An antibody Fv against a Bacillota acylphosphatase

The target was an acylphosphatase from Bacillota, a member of a family of small enzymes that hydrolyze acyl phosphates.

Target sequence: MIRERLIISGNISEGGIRYFVQMKSSTLSLSGYVKRGLEGDIIVEAQGEKENIDKLKEKLKIGNGFFKVSEIKAEKIDIVSGEKFFAIK

Its site combined a helix, strands bearing several basic side chains, and loops that offered both backbone groups and aromatic rings. The binder was an antibody Fv of 232 residues.

Starting design: VH: QVQLVQSGAEVKKPGSSVKVSCKASGYTFTDLFIHWVRQAPGQGLEWMGEIDPEDGVTYYNQRFKGRVTITADESTSTAYMELSSLRSEDTAVYYCARPYSVQSTYLAIWGQGTLVTVSS VL: DIVMTQTPLSLSVTPGQPASISCRSSQSLGPFPDGKVLHWYLQKPGQSPQLLIYEASNRASGVPDRFSGSGSGTDFTLKISRVEAEDVGVYYCMQSGNDKYTFGQGTKLEIK

Modelled complex:
Amino acid sequence: MIRERLIISGNISEGGIRYFVQMKSSTLSLSGYVKRGLEGDIIVEAQGEKENIDKLKEKLKIGNGFFKVSEIKAEKIDIVSGEKFFAIK
Amino acid sequence: QVQLVQSGAEVKKPGSSVKVSCKASGYTFTDLFIHWVRQAPGQGLEWMGEIDPEDGVTYYNQRFKGRVTITADESTSTAYMELSSLRSEDTAVYYCARPYSVQSTYLAIWGQGTLVTVSS
Amino acid sequence: DIVMTQTPLSLSVTPGQPASISCRSSQSLGPFPDGKVLHWYLQKPGQSPQLLIYEASNRASGVPDRFSGSGSGTDFTLKISRVEAEDVGVYYCMQSGNDKYTFGQGTKLEIK
């Protein structure tokens, strides 16, 4: 059980990346959230098994055919106890 | 009871601005986005933009070309939509709305609407 | 930009008869979790829009079981098995899948 903060950049302002992340994270049994950052980036905090967070990053690099990720910066952060769902913010 | 309560009707002249308020109650205001949707008389619904009340981050429909500004005041649990450089075609009912939950994007709770009339 | 096109734009229905409203997207919604980004609203006369069907096929709380939704890809349908007088209003589909929320133009339902 770990938590990572992902800062995602690329051609991502349109294409449904927030819903994509929410649905993939829920399937991977991750909790956390996805939201738009102040500089047009996408911010994800994902909590769960490390291998499932790594799978989320792989799915983001593949995309849904509409958005295109160019970079993901990842940082390990403190877990949030009692978090059960993955939210869109 | 979850509610979104909007400010009253306004009459404006072309070229001016309007600021409509949307006061939230019955839930934690910063947990969920507030969206703005408008409806011209006899017309359909048009999404204007959204705000995350927690950090003030917005995303706008480009059709408004920077004329719309959405803000939120956490201390009063109130969101605002300001539309500038008003034209007669901006005459519409303006709604605020929020999603059902942190897991959804569909707009489940709507304010009562605010009629803005733009006339000379 | 995804355009949502509804047909018909108006319906006049005898009470007790079925009604069907089609919503077509200009691009497939399949790349977004299919059905998860397509929703239906009813705006009764003089009221705010209210959620009717979410995620293509799920009835919102309090919505009678005579309302149903279906579809995938580009083609979605709202059906009313038996129209009642309280069903009058304008029905809108809406997509939420590409970070821009887009409504169909609406279908006005009237009782004849």

Binder residues carry the prefix H: for the heavy chain or L: for the light chain, and target residues have no prefix. Numbering runs sequentially along each chain and follows no antibody scheme. All structures and binding changes described here were predicted by computation, and none was measured.

At the start, acidic residues in CDR-H2 formed salt bridges with R18, K35, R36 and K89, while CDR-H3 lay along the stretch from F85 to I88. CDR-L1 covered Y19, M23 and F66, and CDR-L3 met the loop containing E14, G15 and G16. Each variant was made from the best design so far, called the working design, and compared with it.

The first variant, L:P33E, replaced a CDR-L1 proline that rested against M23. The change was predicted to strengthen binding. The glutamate touched both Y19 and M23 and formed a salt bridge with K24, while nearby L:P31 lost contact with N64. Either the new charge pair or release from the backbone constraint of proline could have accounted for the gain. L:E33 entered the working design.

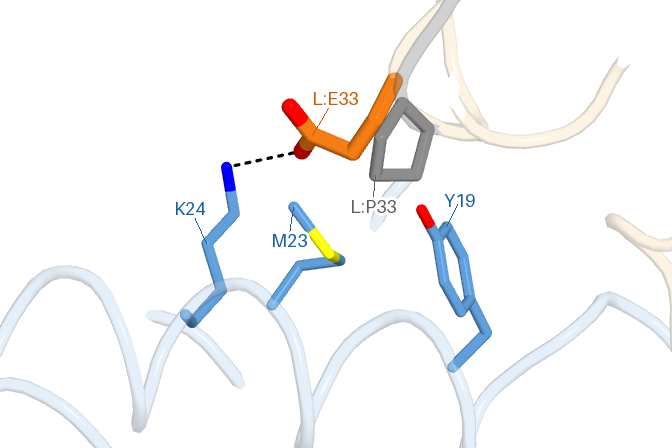
L:P33E with Y19, M23 and K24, showing the old side chain in gray, the new one in orange and target residues in blue. Each close-up shows one of several predicted models, with close polar atoms joined by dashes; only those that persist from model to model count as bonds in the text.

In the same loop, L:V37P put a proline in place of a valine that lay against Y19. The calculation strongly disfavored it, and the valine stayed. No reliable bound arrangement emerged, so the new contacts were unknown. Proline lacks an amide hydrogen and restricts the backbone, and it may have distorted the part of the loop facing Y19.

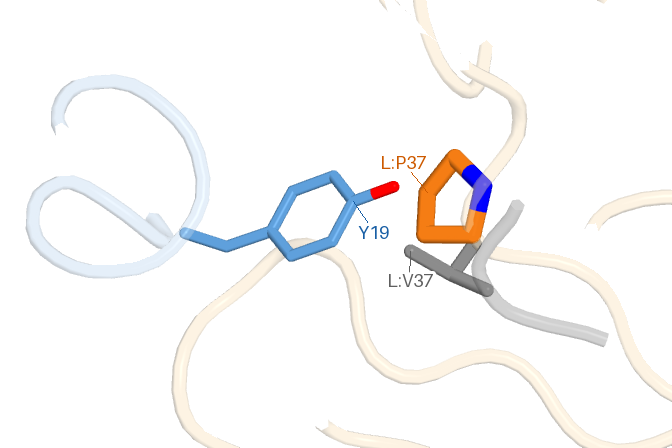
The L:V37P change, shown with target residue Y19.

L:E33S exchanged the glutamate that contacted Y19, M23 and K24 for a small, neutral side chain. This was predicted to be harmless, though no improvement. Serine only grazed Y19 and M23 and made no salt bridge, while L:K36 gained a backbone hydrogen bond to Y19. The pairing with K24 therefore seemed dispensable, and the earlier gain may have come mostly from removing proline. The working design kept the glutamate.

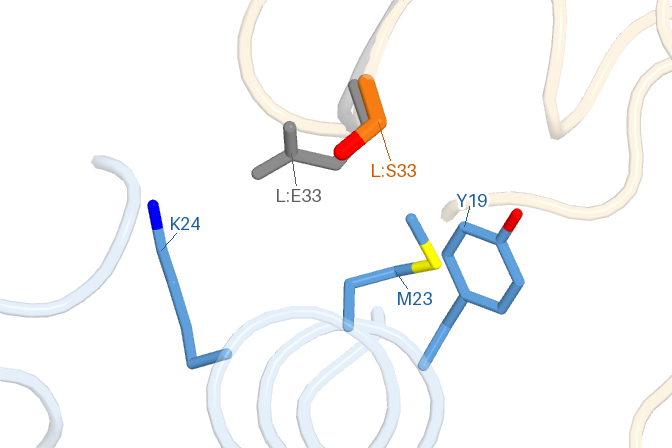
The L:E33S change, with Y19, M23 and K24 of the target.

In CDR-H3, H:V102Q altered a valine that touched A87 and shared a backbone-to-backbone hydrogen bond with I88. The change was expected to help, and it was carried forward. Glutamine made the same contacts, so they did not explain the gain. A longer, polar side chain may simply have suited this position beside the target strand better than a branched, nonpolar one.

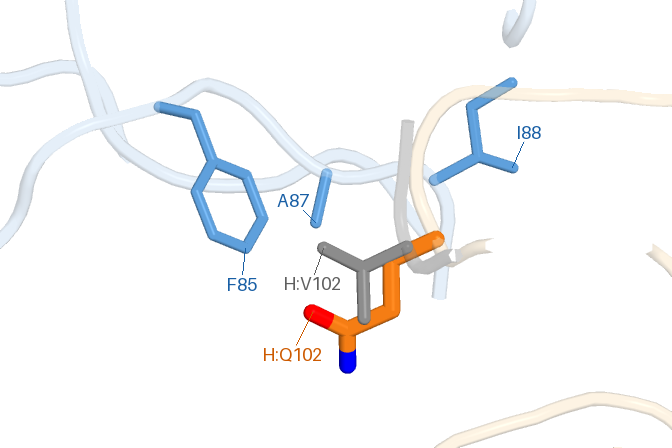
H:V102Q beside target residues F85, A87 and I88.

H:Q102E then turned that glutamine, with its contacts to A87 and I88, into an acid of nearly the same shape. The result was computed to be unfavorable. The backbone bond to I88 survived and H:T105 came to touch I88, but the contact with A87 disappeared. That loss, or the cost of drawing a charge partly out of water, could have been responsible. Glutamine was retained.

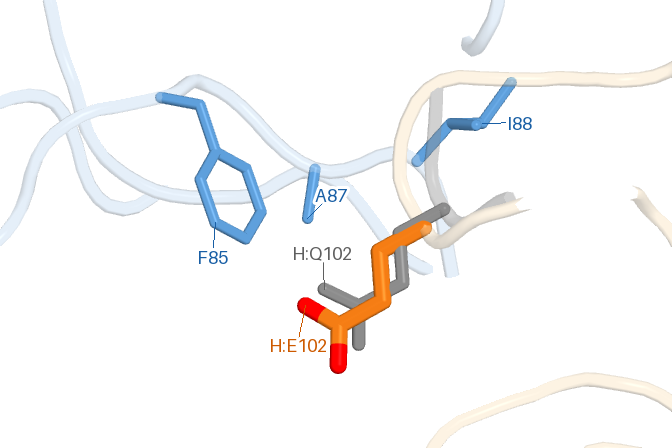
H:Q102E with F85, A87 and I88 of the target.

In CDR-L3, L:N98F replaced an asparagine that lay against G15 and was hydrogen bonded to it, backbone to backbone. The calculation favored this variant. Phenylalanine lacked the hydrogen bond but touched both G15 and F66. Elsewhere, L:F32 gained contacts with G16 and Y19, and H:T105 with I88. H:Q102 parted from A87, and the salt bridges from L:E33 to K24 and from L:K100 to E14 were lost.

A glycine leaves room for a ring to approach the backbone, and F66 offered an aromatic partner, so better nonpolar packing probably outweighed the lost polar contacts. L:F98 joined the working design.

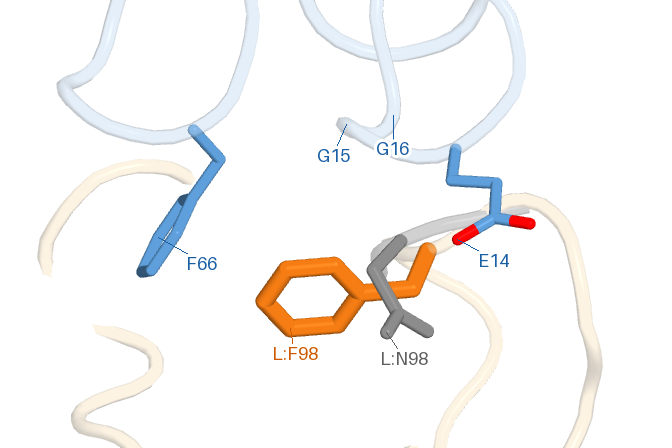
L:N98F among target residues E14, G15, G16 and F66.

H:Q102E was tried again on this background, where the glutamine held only its backbone bond to I88. This time the change was predicted to make little difference, and it was not adopted. Glutamate preserved the bond. With the A87 contact already absent there may have been less to lose, an example of how the effect of a change can depend on the rest of the design.

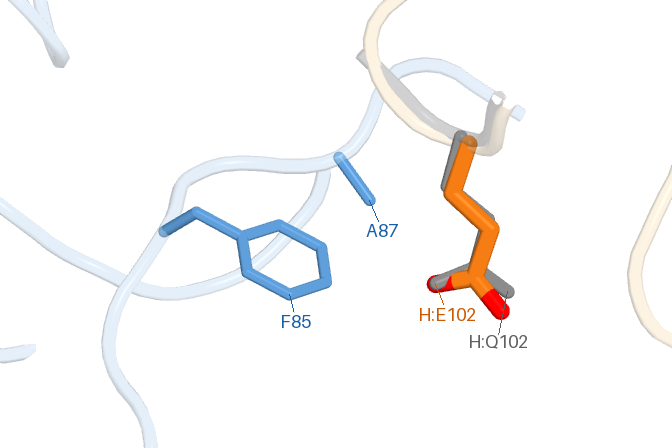
H:Q102E shown with target residues F85 and A87.

L:D99Y placed a tyrosine where an aspartate had touched E14, hydrogen bonded to the backbone of G15 and G16, and formed a salt bridge with R36. It was predicted to weaken binding greatly and was set aside. The complex could not be modelled with confidence. A small carboxylate can accept hydrogen bonds from a loop while pairing with an arginine, and a bulky, neutral ring was unlikely to fill both roles.

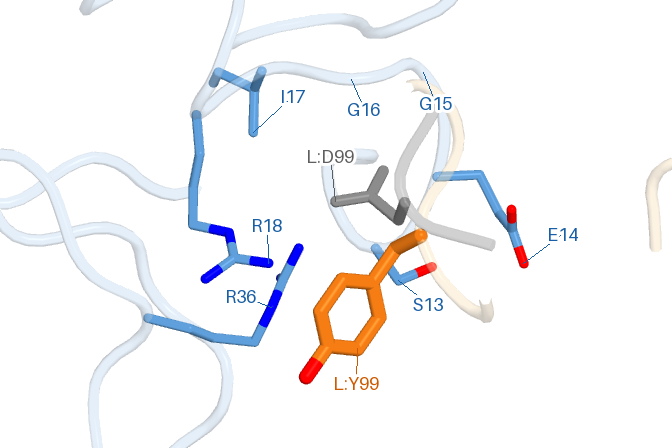
L:D99Y with the target stretch from S13 to R18, and R36.

In CDR-H2, H:D55S removed an aspartate that was paired with K35. The change was expected to hurt badly, so the aspartate remained. Serine found no stable contact with the target. The salt bridges from H:D52 to K35 and from H:E54 to K89 also vanished, and H:T105 shifted from I88 to Y19. These wider losses suggested that H:D55 helped hold the whole acidic loop against the two lysines.

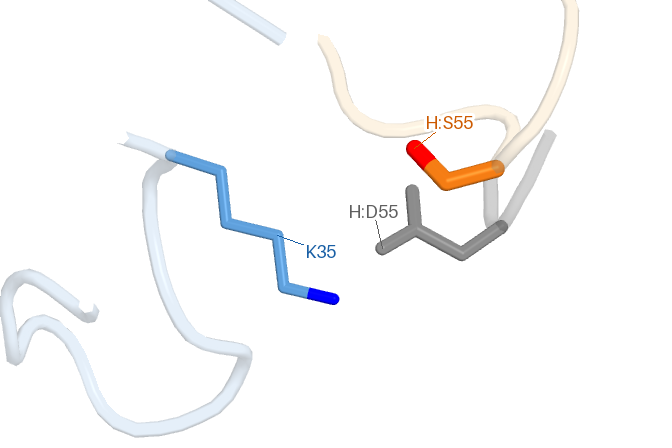
The H:D55S change, shown with target residue K35.

L:D99Q substituted glutamine for the aspartate that linked the G15 and G16 backbone with R36. This was computed to be highly unfavorable, and the working design was unchanged. No dependable structure of the complex was obtained. Glutamine can form hydrogen bonds, but it is longer than aspartate and uncharged, and either difference could have spoiled the fit.

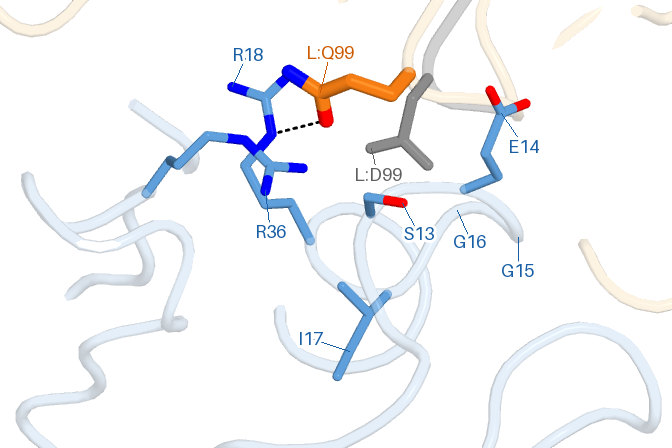
L:D99Q with R36 and residues S13 through R18 of the target.

H:Q103H introduced histidine in place of a CDR-H3 glutamine that leaned on F85. It was predicted to be very harmful. Histidine lost the F85 contact and only brushed Q22, F86 and I88. Its rigid ring probably could not settle against F85 as the previous side chain had, and glutamine was kept.

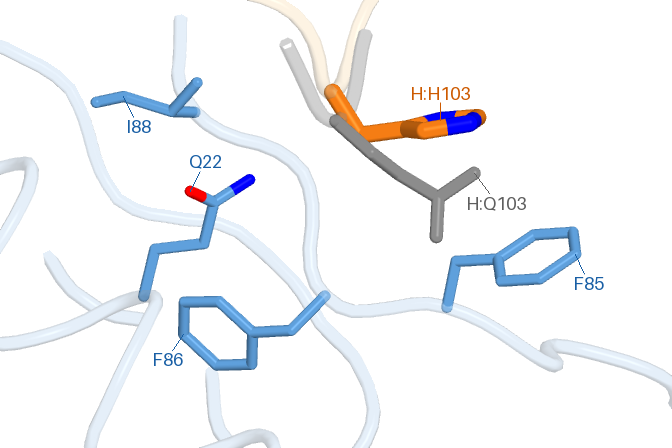
H:Q103H among target residues Q22, F85, F86 and I88.

In CDR-H1, H:F33L exchanged a phenylalanine lying against K89 for leucine. The calculation strongly favored the change, and it became part of the working design. Leucine also lay against K89, so the contacts alone did not account for so large a gain. One possibility was that the smaller side chain kept a nonpolar contact with the lysine while relieving crowding around it.

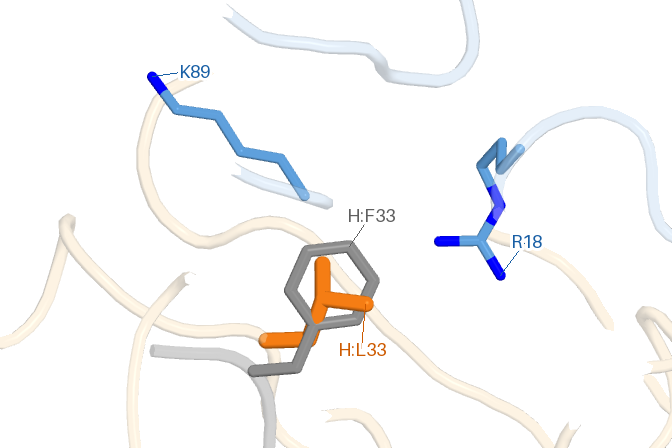
H:F33L with R18 and K89 of the target.

L:D99N made an amide of the aspartate, which now touched S13, E14 and R36, bonded to the backbone of G15 and G16, and paired with the charge of R36. Binding was predicted to weaken, and the aspartate was retained. Asparagine still touched S13 and E14 and formed hydrogen bonds to the backbone of I12, S13 and G16, but it lost R36. In addition, L:D1 came close to the like charge of E14.

The penalty was milder than those for tyrosine and glutamine, although the background had changed in between. Together, these variants suggested that a short side chain was needed to fit the loop and a negative charge to hold R36.

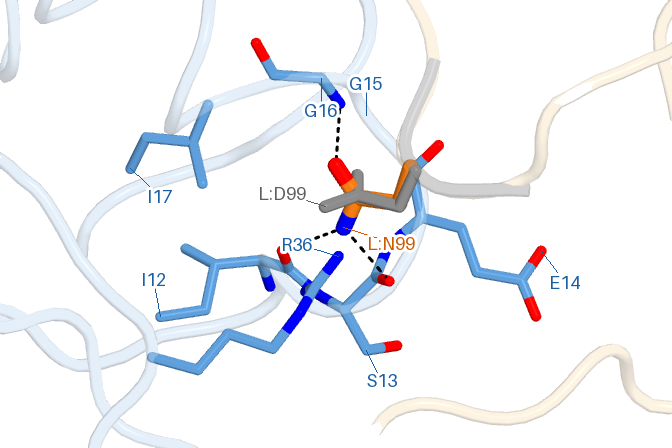
L:D99N with the target stretch from I12 to I17, and R36.

L:P31F replaced a CDR-L1 proline that rested on F66. The change was computed to be roughly neutral. Phenylalanine made only glancing contact with M23 and N64, and its neighbor L:F32 lost contact with F66. The larger ring apparently found no snug place to add useful packing, and the proline stayed.

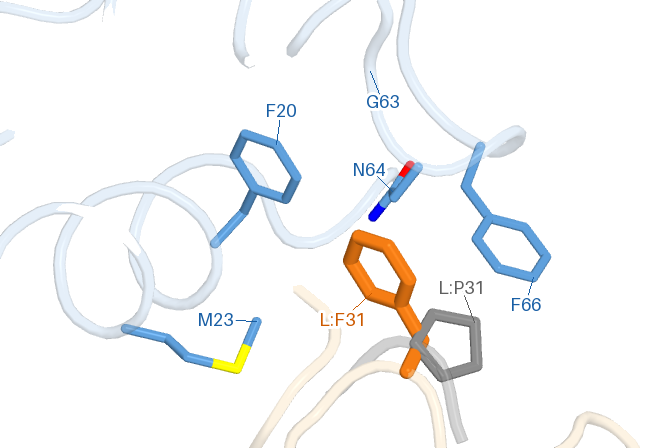
L:P31F among target residues F20, M23, G63, N64 and F66.

H:E50D shortened a CDR-H2 glutamate that formed salt bridges with both R18 and R36. It was expected neither to help nor to hurt. Aspartate kept the bridge to R36 but no longer reached R18, which implied that the second pairing added little. The working design continued with glutamate.

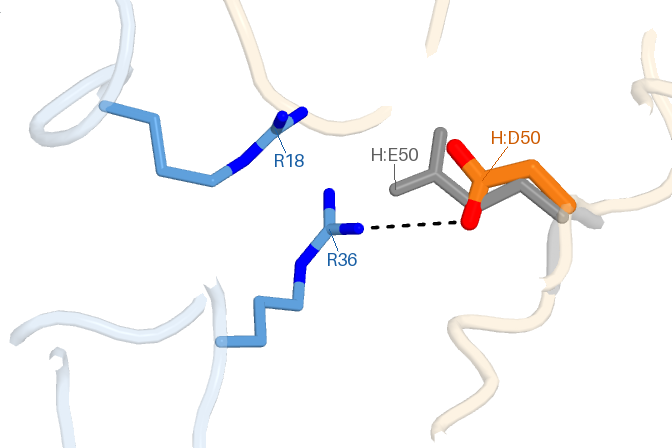
H:E50D shown with target residues R18 and R36.

H:Q103I put isoleucine in place of the glutamine that touched F85 and, by this stage, made a backbone hydrogen bond to Q22. The change was predicted to be harmless but brought no gain, and it was not carried forward. Isoleucine preserved both interactions. Set beside the histidine variant, this suggested that packing against F85 mattered more than the side-chain amide.

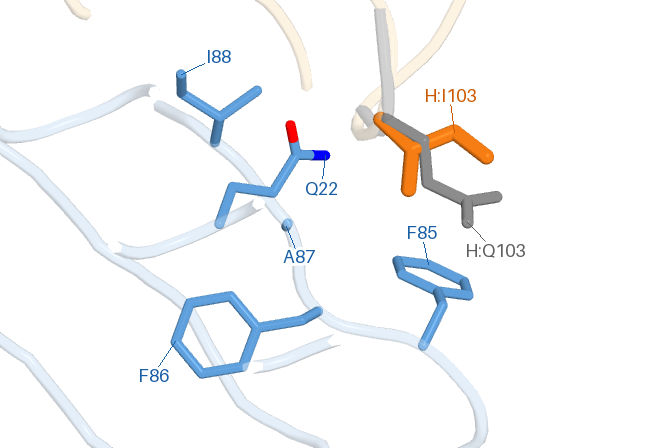
H:Q103I with Q22 and residues F85 through I88 of the target.

The best design overall combined L:P33E, H:V102Q, L:N98F and H:F33L. It was predicted to bind far better than the starting design, and its interface was modelled with confidence.

Final design: VH: QVQLVQSGAEVKKPGSSVKVSCKASGYTFTDLLIHWVRQAPGQGLEWMGEIDPEDGVTYYNQRFKGRVTITADESTSTAYMELSSLRSEDTAVYYCARPYSQQSTYLAIWGQGTLVTVSS VL: DIVMTQTPLSLSVTPGQPASISCRSSQSLGPFEDGKVLHWYLQKPGQSPQLLIYEASNRASGVPDRFSGSGSGTDFTLKISRVEAEDVGVYYCMQSGFDKYTFGQGTKLEIK

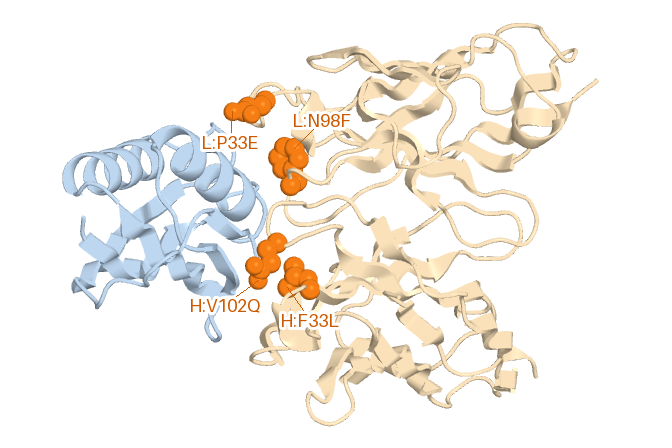
The whole final complex, with the target in pale blue, the binder in pale orange and side chains that differ from the start as orange spheres.

Against this target, the predictions favored well-placed acids facing the basic side chains. The clearest requirements were L:D99, which joined the backbone of G15 and G16 to R36, and H:D55, which met K35 within an acidic loop that also reached K89. Either acid served at H:50, where both paired with R36.

Around those charges, the predictions favored side chains that fitted their neighbors: leucine over phenylalanine at H:33 against K89, phenylalanine at L:98 against G15 and F66, and glutamine or isoleucine at H:103 against F85. Glutamine suited H:102, whose backbone bonded to I88, and either glutamate or serine suited L:33. The calculation argued against proline at L:33 or L:37, histidine at H:103, and the loss of the acid at H:55 or L:99, especially when the replacement at L:99 was also larger.